Scientist: What surface does this 93-residue minibinder cover on its target, a STAS domain-containing protein from Hymenobacter?

The target is: MTTVFHELLPDSYLIILAPGSDEHSEAALAHRLRCAERSGKPEVWVDCSMLEELSNEAARLLWDSHYQLQEQFARLVLVHVAEPVKKVLLAQHLGPTPRIVPTLLDAARQAPATLRAEARARLLVHH

The starting binder is: HYNFKFKFDFSGPNGLGFVHFMLYIFLSPEWEELVKSDPKLAKELVKEGHKQWKKYVSKVLKKIKSEKDRKILEKVGDIYFKEIEDELEKKVQ

Structure prediction before any mutation:
Amino acid sequence: MTTVFHELLPDSYLIILAPGSDEHSEAALAHRLRCAERSGKPEVWVDCSMLEELSNEAARLLWDSHYQLQEQFARLVLVHVAEPVKKVLLAQHLGPTPRIVPTLLDAARQAPATLRAEARARLLVHH
Amino acid sequence: HYNFKFKFDFSGPNGLGFVHFMLYIFLSPEWEELVKSDPKLAKELVKEGHKQWKKYVSKVLKKIKSEKDRKILEKVGDIYFKEIEDELEKKVQ
């Protein structure tokens, strides 16, 4: 069971996974991944920082989204992946893996220079 | 006389829109120069951002989220601010 939160960022769709309630198991994750795939964002970031485990169904959904995003010339990035979660993900490995990075800062370092320039401009204009 | 302020924007359905500000400002060359020239101010700005997040959680998210969801979101934001603090301490060392 996985609780899912999201945020829209300029060049990424951020998804945050947390331990879930006793609801329909991974329907919320499946829905959110479909929304991310439809968003047109070049990157989908999935933050696993709250997870110490991952169901096989959730892992399958992430791999399916990884392949779908590749077809759209976008990519899936997994952030803060603990070893037990990584083991479940890699056990379902069927091809090139999604990028796994330690922190959200690491994911952001791939951000387009244009976006960073816009953020700098807003910072520099403060009075 | 000028007053320069960092404004943290907690927009978005869960208040995590501040990630844009954190990640892209705090990775900028301007931030890197501030860290070198005035590391105390850099630390104070990160602490202020974290303080604003805690206020937002307690005053805004408390009203619109379940207690469970609020606690999860608070912890996620705390993790992100800690990542910034850890990166800053490496550069100041």

Colleague: It covers a largely hydrophobic face of strands and helices, including target Phe5, Ile16, Trp45 and Leu104, with acidic Glu7 and Asp47 alongside. The binder mainly uses helices 1 and 4 and the loop before helix 1. All structures and outcomes here are computed, not measured.

Scientist: Call the best binder so far the parent sequence. Is weaker binding predicted on mutating its Asn14 to Ser, Ser28 to Pro, Lys75 to Glu and Tyr80 to Trp?

Colleague: Yes, far weaker binding is predicted. In helix 4, Trp80 keeps the hydrogen bond to target Asp47 but leaves target His80, while Glu75 still meets target Met50. In the loops, Ser14 loses target Phe5 and Pro28 loses target Arg120. The binder shifts, and no single mutation can be blamed.

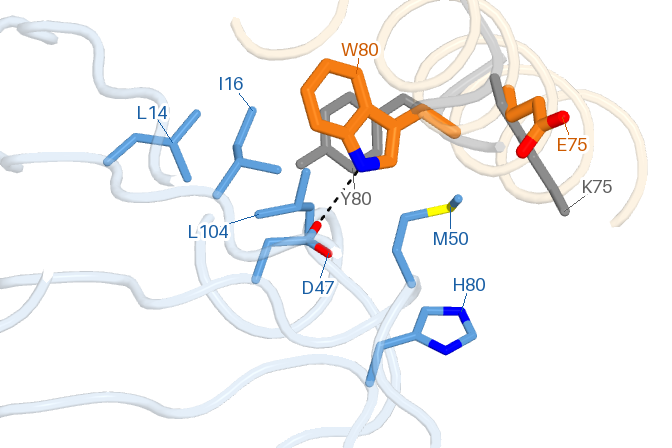
Tyr80 to Trp and Lys75 to Glu near target Asp47, Met50 and His80, with old side chains gray, new ones orange and target residues blue. In every panel, a dashed line is a polar contact in that particular model; the text follows the consensus of the predictions, so the two can differ.

Scientist: What is your best estimate for Lys5 to Thr, Asn14 to Val, His20 to Arg and Glu83 to Lys: is binding strengthened, weakened or preserved?

Colleague: Greatly weakened, by this estimate. The mutant has no reliable placement. In the parent sequence, Asn14 and Glu83 hydrogen-bond to the target, and His20 rests against target Pro10 and Leu115. Removing an amide and reversing a charge may disrupt those bonds.

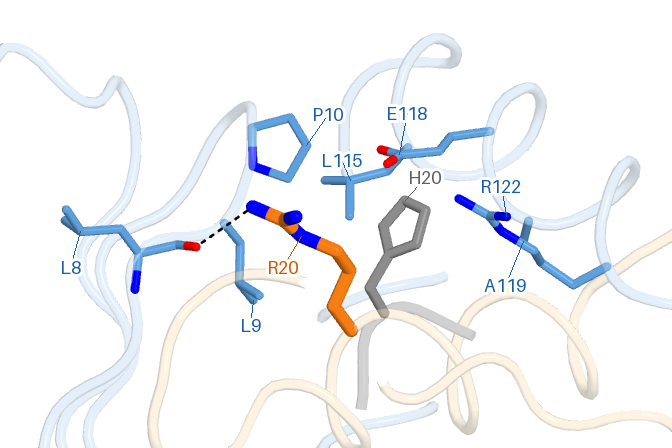
His20 to Arg near target Pro10 and Leu115.

Scientist: Evaluate Phe6 to Leu, Leu16 to His, Ser28 to Glu and Asp69 to Met: better binder, worse or equivalent?

Colleague: A far worse predicted binder. Loop residue Leu16 lies against target Ile16 and bonds through its backbone to target Glu7, whereas the more polar histidine only grazes the target. Positions 6 and 28 lose their contacts and the binder moves, though Met69 stays on target Phe5.

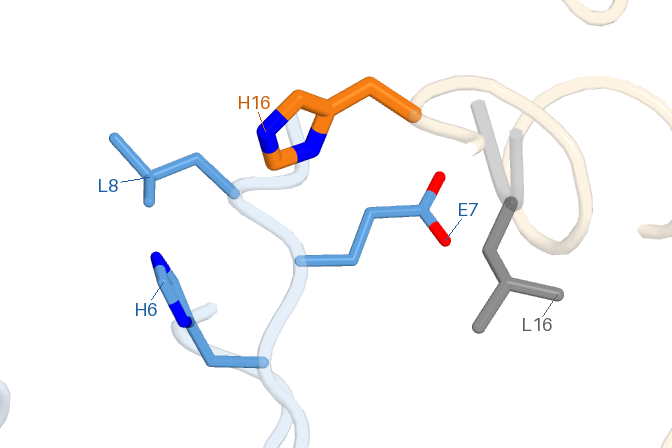
Leu16 to His near target His6 and Glu7, with the old binder overlaid on the new pose.

Scientist: Is Phe4 to Tyr with Leu23 to Phe an upgrade or a downgrade?

Colleague: Neither; a predicted sideways move, so it is not kept. In helix 1, Phe23 occupies leucine's place against target Trp45, Leu104 and Ala108, suggesting room for a larger hydrophobic group. Loop residue Tyr4 reaches target Val125.

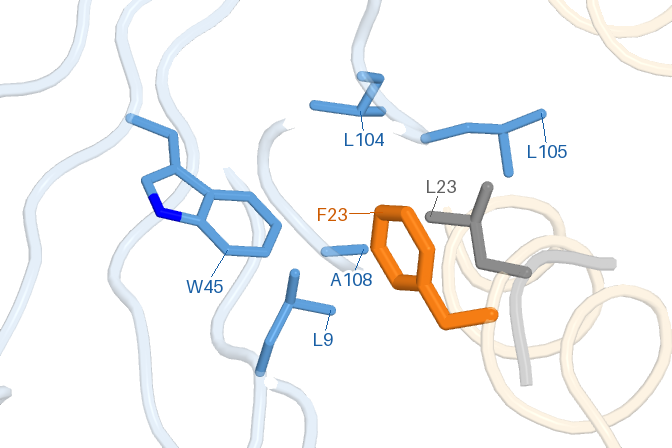
Leu23 to Phe among target Trp45, Leu104 and Ala108.

Scientist: Does Ile72 to Met with Tyr80 to Asp bring about stronger predicted binding?

Colleague: No, predicted binding weakens sharply, and no dependable complex emerges. Ile72 normally covers target Phe5, Ala18 and Met50, and Tyr80 hydrogen-bonds to target Asp47. Aspartate would put one acid near another, a plausible cause, though Met72 may contribute.

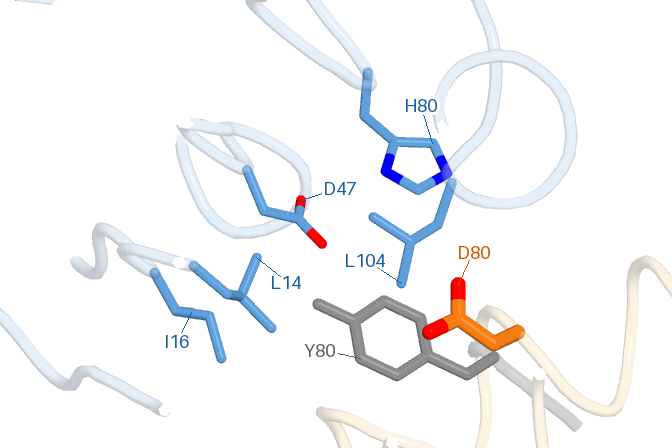
Tyr80 to Asp near target Asp47 and Leu104, overlaid on the earlier pose.

Scientist: Does Phe6 to Tyr with Ile79 to Val make the association less stable?

Colleague: No, computed stability is about the same, and the parent sequence stays. Loop position 6 lets go of target Leu123, so that contact seems dispensable. Position 79, previously marginal on helix 4, now rests against target His80.

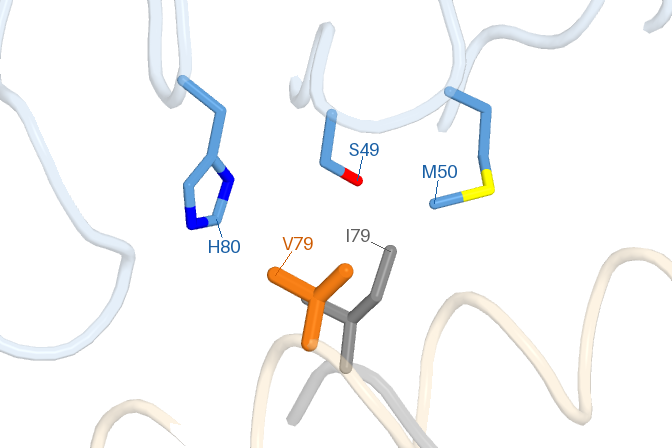
Ile79 to Val near target Ser49, Met50 and His80.

Scientist: Is weaker binding expected from Val19 to Phe with Asp69 to Val?

Colleague: Yes, much weaker binding is predicted. In helix 1, Phe19 trades target Leu9 for target Leu14 and Ile16, while the preceding loop loses contacts with target Phe5, His6 and Glu7. The bulky ring may displace that loop, but Val69, still on target Phe5, cannot be excluded.

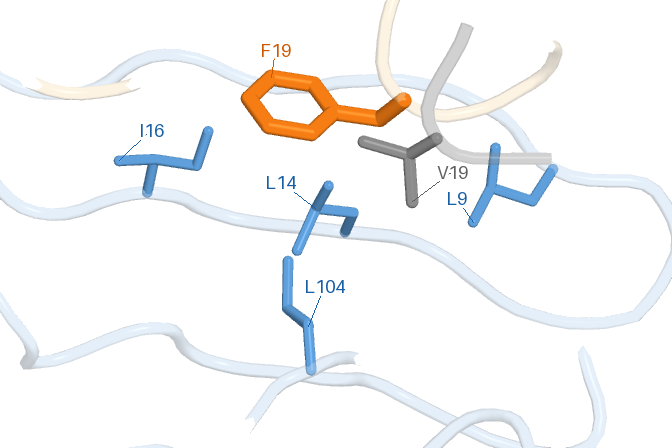
Val19 to Phe among target Leu9, Leu14 and Ile16.

Scientist: By your estimate, does Glu30 to Met with Glu83 to Asn strengthen, weaken or preserve binding?

Colleague: Preserves it, by this prediction, and neither is kept. In helix 2, position 30 gives up a salt bridge to target Arg120. In helix 4, Asn83 still touches target Thr103 but drops hydrogen bonds to target His80 and Leu104. Perhaps water satisfies these polar groups about as well.

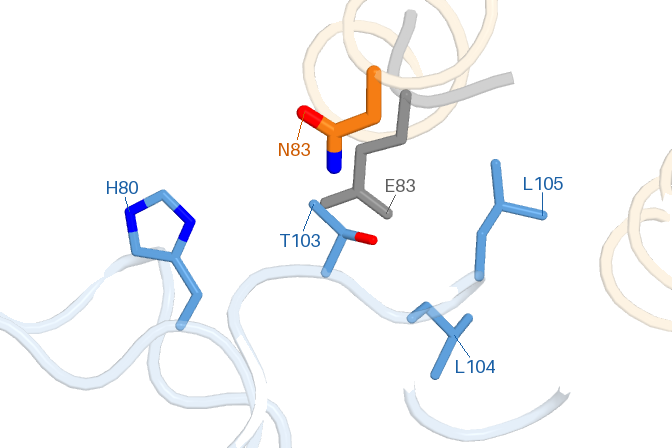
Glu83 to Asn near target His80, Thr103 and Leu104.

Scientist: Evaluate Phe18 to Leu, Val76 to Tyr, Glu83 to Asp and Glu87 to Asp: better, worse or equivalent?

Colleague: A better predicted binder, and the new parent sequence. In helix 4, Tyr76 keeps valine's contacts with target Ile16 and Met50 and adds a hydrogen bond to target Asp47; a ring tipped with a hydroxyl suits that mixed patch. The binder shifts, and the backbones of Leu18 and Val19 now bond to target Glu7. The shorter acids keep their links to target His80 and Arg109. The four mutations share the credit.

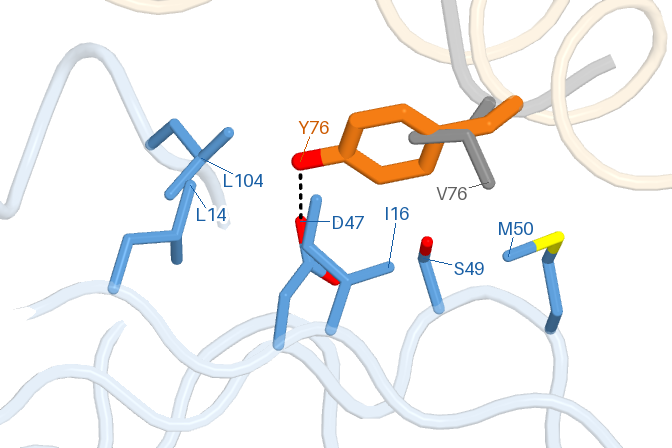
Val76 to Tyr near target Ile16, Asp47 and Met50.

Scientist: Is Lys65 to Arg with Tyr80 to Lys an upgrade or a downgrade?

Colleague: A predicted upgrade, and both carry forward. In the shifted parent sequence, Tyr80 only leans on target Leu104. Lysine forms a salt bridge with target Asp47 and a hydrogen bond with target Ser49. Complementary charge probably helps, though loop residue Arg65 also settles against target Phe5.

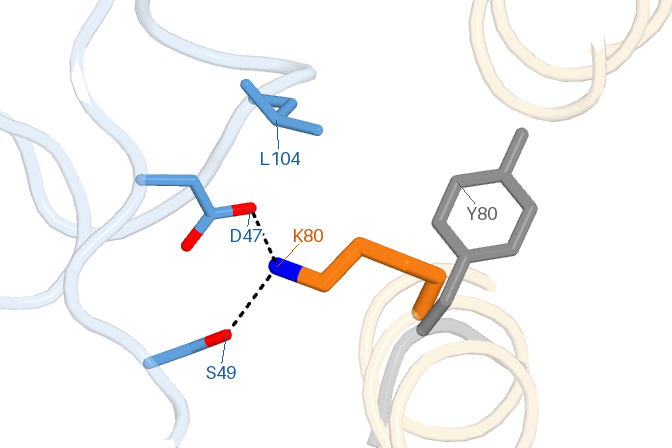
Tyr80 to Lys near target Asp47, Ser49 and Leu104.

Scientist: Do Phe4 to Leu, Phe6 to Arg, Tyr24 to Asn and Lys68 to Arg bring about stronger predicted binding?

Colleague: Yes, stronger binding is predicted, and this mutant becomes the parent sequence. The binder moves again. In helix 4, position 68 exchanges bonds to target Gly20 and Asp22 for a hydrogen bond to target Thr3. The other three make no lasting contact, although Tyr24 in helix 1 previously covered target Pro10, Thr114 and Leu115. The contacts do not explain this gain.

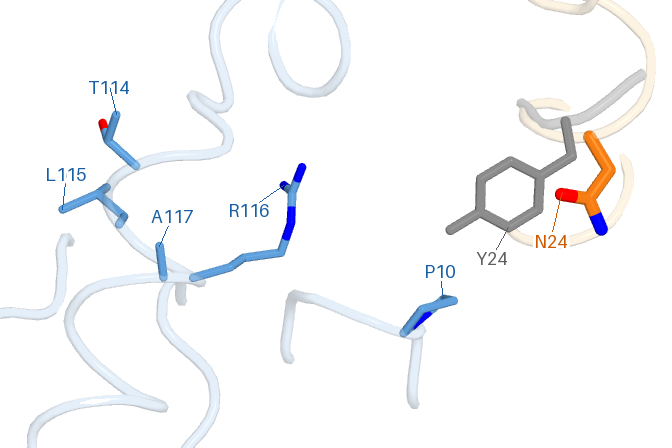
Tyr24 to Asn near target Pro10, Thr114 and Leu115.

Scientist: Do Leu16 to Met, Leu27 to Phe, Arg68 to Ser and Tyr76 to Arg make the association less stable?

Colleague: Yes, far less stable as modelled, with no trustworthy arrangement. Arginine could pair with target Asp47, but may replace tyrosine's ring poorly against target Ile16 and Met50. The mutations also alter Leu27, which meets target Leu105, and Arg68, so the cause is uncertain.

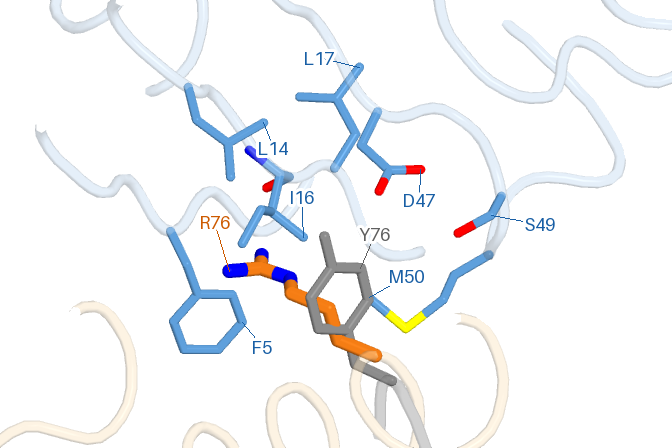
Tyr76 to Arg near target Ile16, Asp47 and Met50, overlaid on the earlier pose.

Scientist: Is weaker binding expected from Val19 to Ser with Arg68 to Thr?

Colleague: No, comparable binding is predicted, and the parent sequence stays. Ser19 gives up target Leu9, Leu14 and Leu104, but keeps the backbone bond to target Glu7 and adds a side-chain bond there, which may compensate. Thr68 loses target Thr3, suggesting that link is not essential.

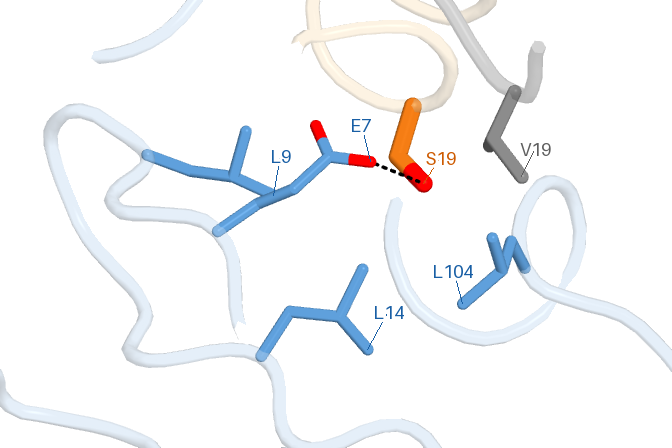
Val19 to Ser near target Glu7, Leu9 and Leu14.

Scientist: What is your estimate for Arg68 to Leu with Tyr76 to Asp: binding strengthened, weakened or preserved?

Colleague: Severely weakened, by this prediction, and the mutant cannot be placed with confidence. Leucine cannot reproduce arginine's hydrogen bond to target Thr3, but the Thr68 mutant tolerates that loss. Suspicion therefore falls more on Asp76, which removes the ring and brings negative charge toward target Asp47.

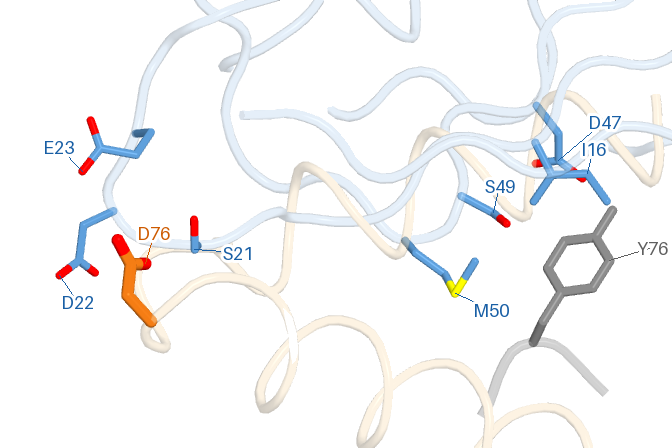
Tyr76 to Asp near target Ile16, Asp47 and Met50, overlaid on the earlier pose.

Scientist: Evaluate Leu23 to Asp, Glu32 to Asp, Ile79 to Val and Asp83 to Phe: better, worse or equivalent?

Colleague: A far worse predicted binder. Position 23 leaves target Trp45 and Ala108 to bond with the backbone of target Leu104. The binder shifts, and Leu18 and Val19 release target Glu7. Charge in a hydrophobic patch is the likely problem, since Asp32 stays off the interface, Val79 keeps target Ser49, and Phe83 keeps target Thr103 while adding target His80.

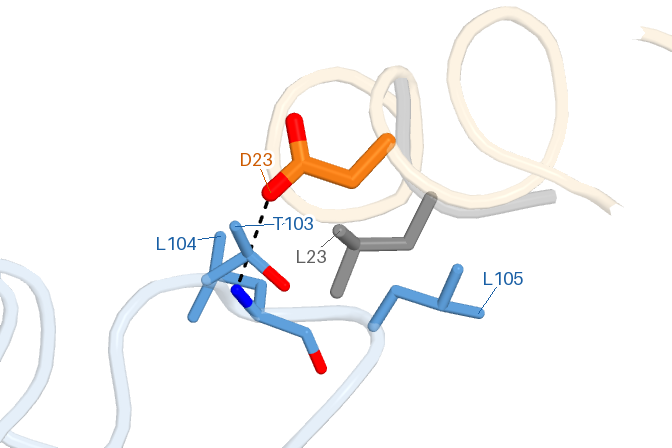
Leu23 to Asp near target Leu104 and Leu105, with the old binder overlaid on the new pose.

Scientist: Is the mutant with Asn14 to Phe, Glu32 to Arg, Tyr76 to Asn and Asp87 to Phe an upgrade or a downgrade?

Colleague: A large predicted downgrade, with no credible complex. Phe87 cannot keep aspartate's salt bridge to target Arg109, and Asn76 is probably too small to cover tyrosine's patch. Asn14's hydrogen bond to target His6 would also go. Any of these could matter.

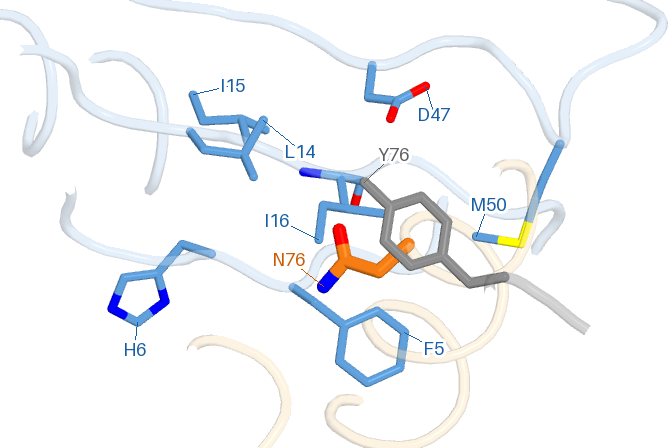
Tyr76 to Asn near target Ile16, Asp47 and Met50, overlaid on the earlier pose.

Scientist: Do Leu16 to Phe, Arg68 to Ile, Leu73 to Asn and Ile84 to Asn bring about stronger predicted binding?

Colleague: No, computed binding weakens drastically, and the binder's position is unresolved. In the parent sequence, Leu73 sits against target Phe5 and Ile84 skims target Leu105. Asparagines may spoil this hydrophobic face of helix 4, though the other mutations confound that reading.

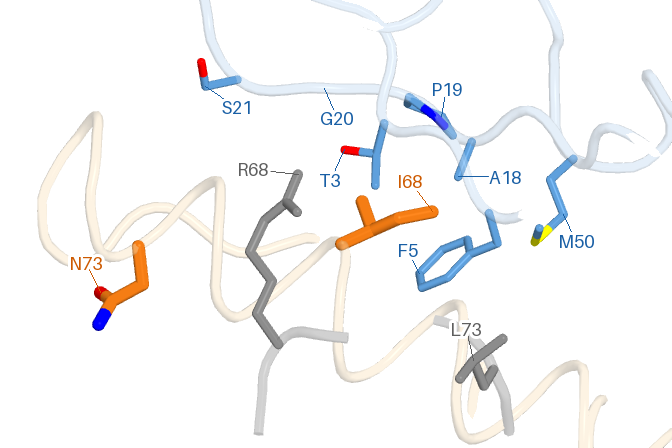
Arg68 to Ile and Leu73 to Asn near target Thr3 and Phe5, overlaid on the earlier pose.

Scientist: Do Leu73 to Val, Lys80 to Glu, Ile84 to Val and Lys91 to Thr make the association less stable?

Colleague: Yes, it is predicted to be less stable, so none is kept. Glu80 turns the salt bridge with target Asp47 into a meeting of like charges. That is the likeliest cause, because the valines preserve the existing contacts and Thr91 removes a positive charge near target Arg109.

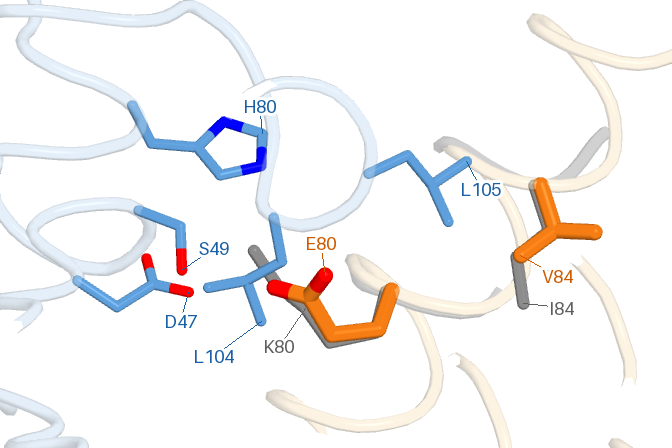
Lys80 to Glu and Ile84 to Val near target Asp47, Leu104 and Leu105.

Scientist: Which design comes out best?

Colleague: The one combining the three retained sets of mutations, with Leu4, Arg6, Leu18, Asn24, Arg65, Arg68, Tyr76, Lys80, Asp83 and Asp87. It is predicted to bind far better than the start, with a confidently modelled interface.

Its sequence is: HYNLKRKFDFSGPNGLGLVHFMLNIFLSPEWEELVKSDPKLAKELVKEGHKQWKKYVSKVLKKIRSERDRKILEKYGDIKFKDIEDDLEKKVQ

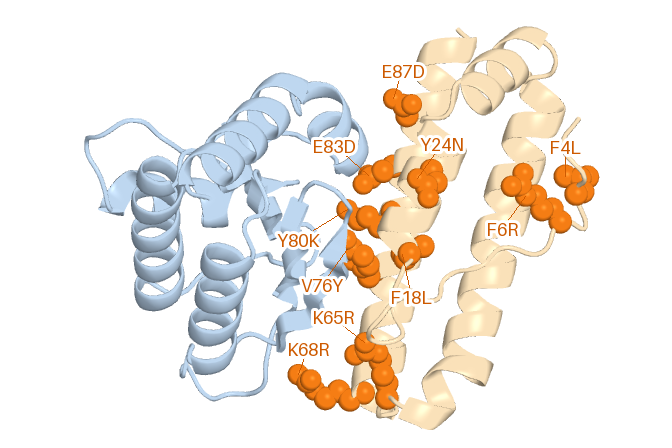
The whole final complex, with the target pale blue, the binder pale orange and side chains that differ from the start as orange spheres.

Scientist: What does this target want from a binder?

Colleague: The predictions favor a helix 4 that complements target Asp47, with tyrosine at 76 to hydrogen-bond while covering target Ile16 and Met50, and lysine at 80 to pair charges. They also favor hydrophobic residues at binder 72 and 73 against target Phe5, and an acid at 87 facing target Arg109. In helix 1, they favor backbone hydrogen bonds to target Glu7, a small residue such as valine or serine at 19, and leucine or phenylalanine at 23 against target Trp45.

They disfavor acids at binder 23, 76 and 80, a bulky ring at 19, and giving up Tyr76. Since every mutant combines mutations, each preference remains an inference.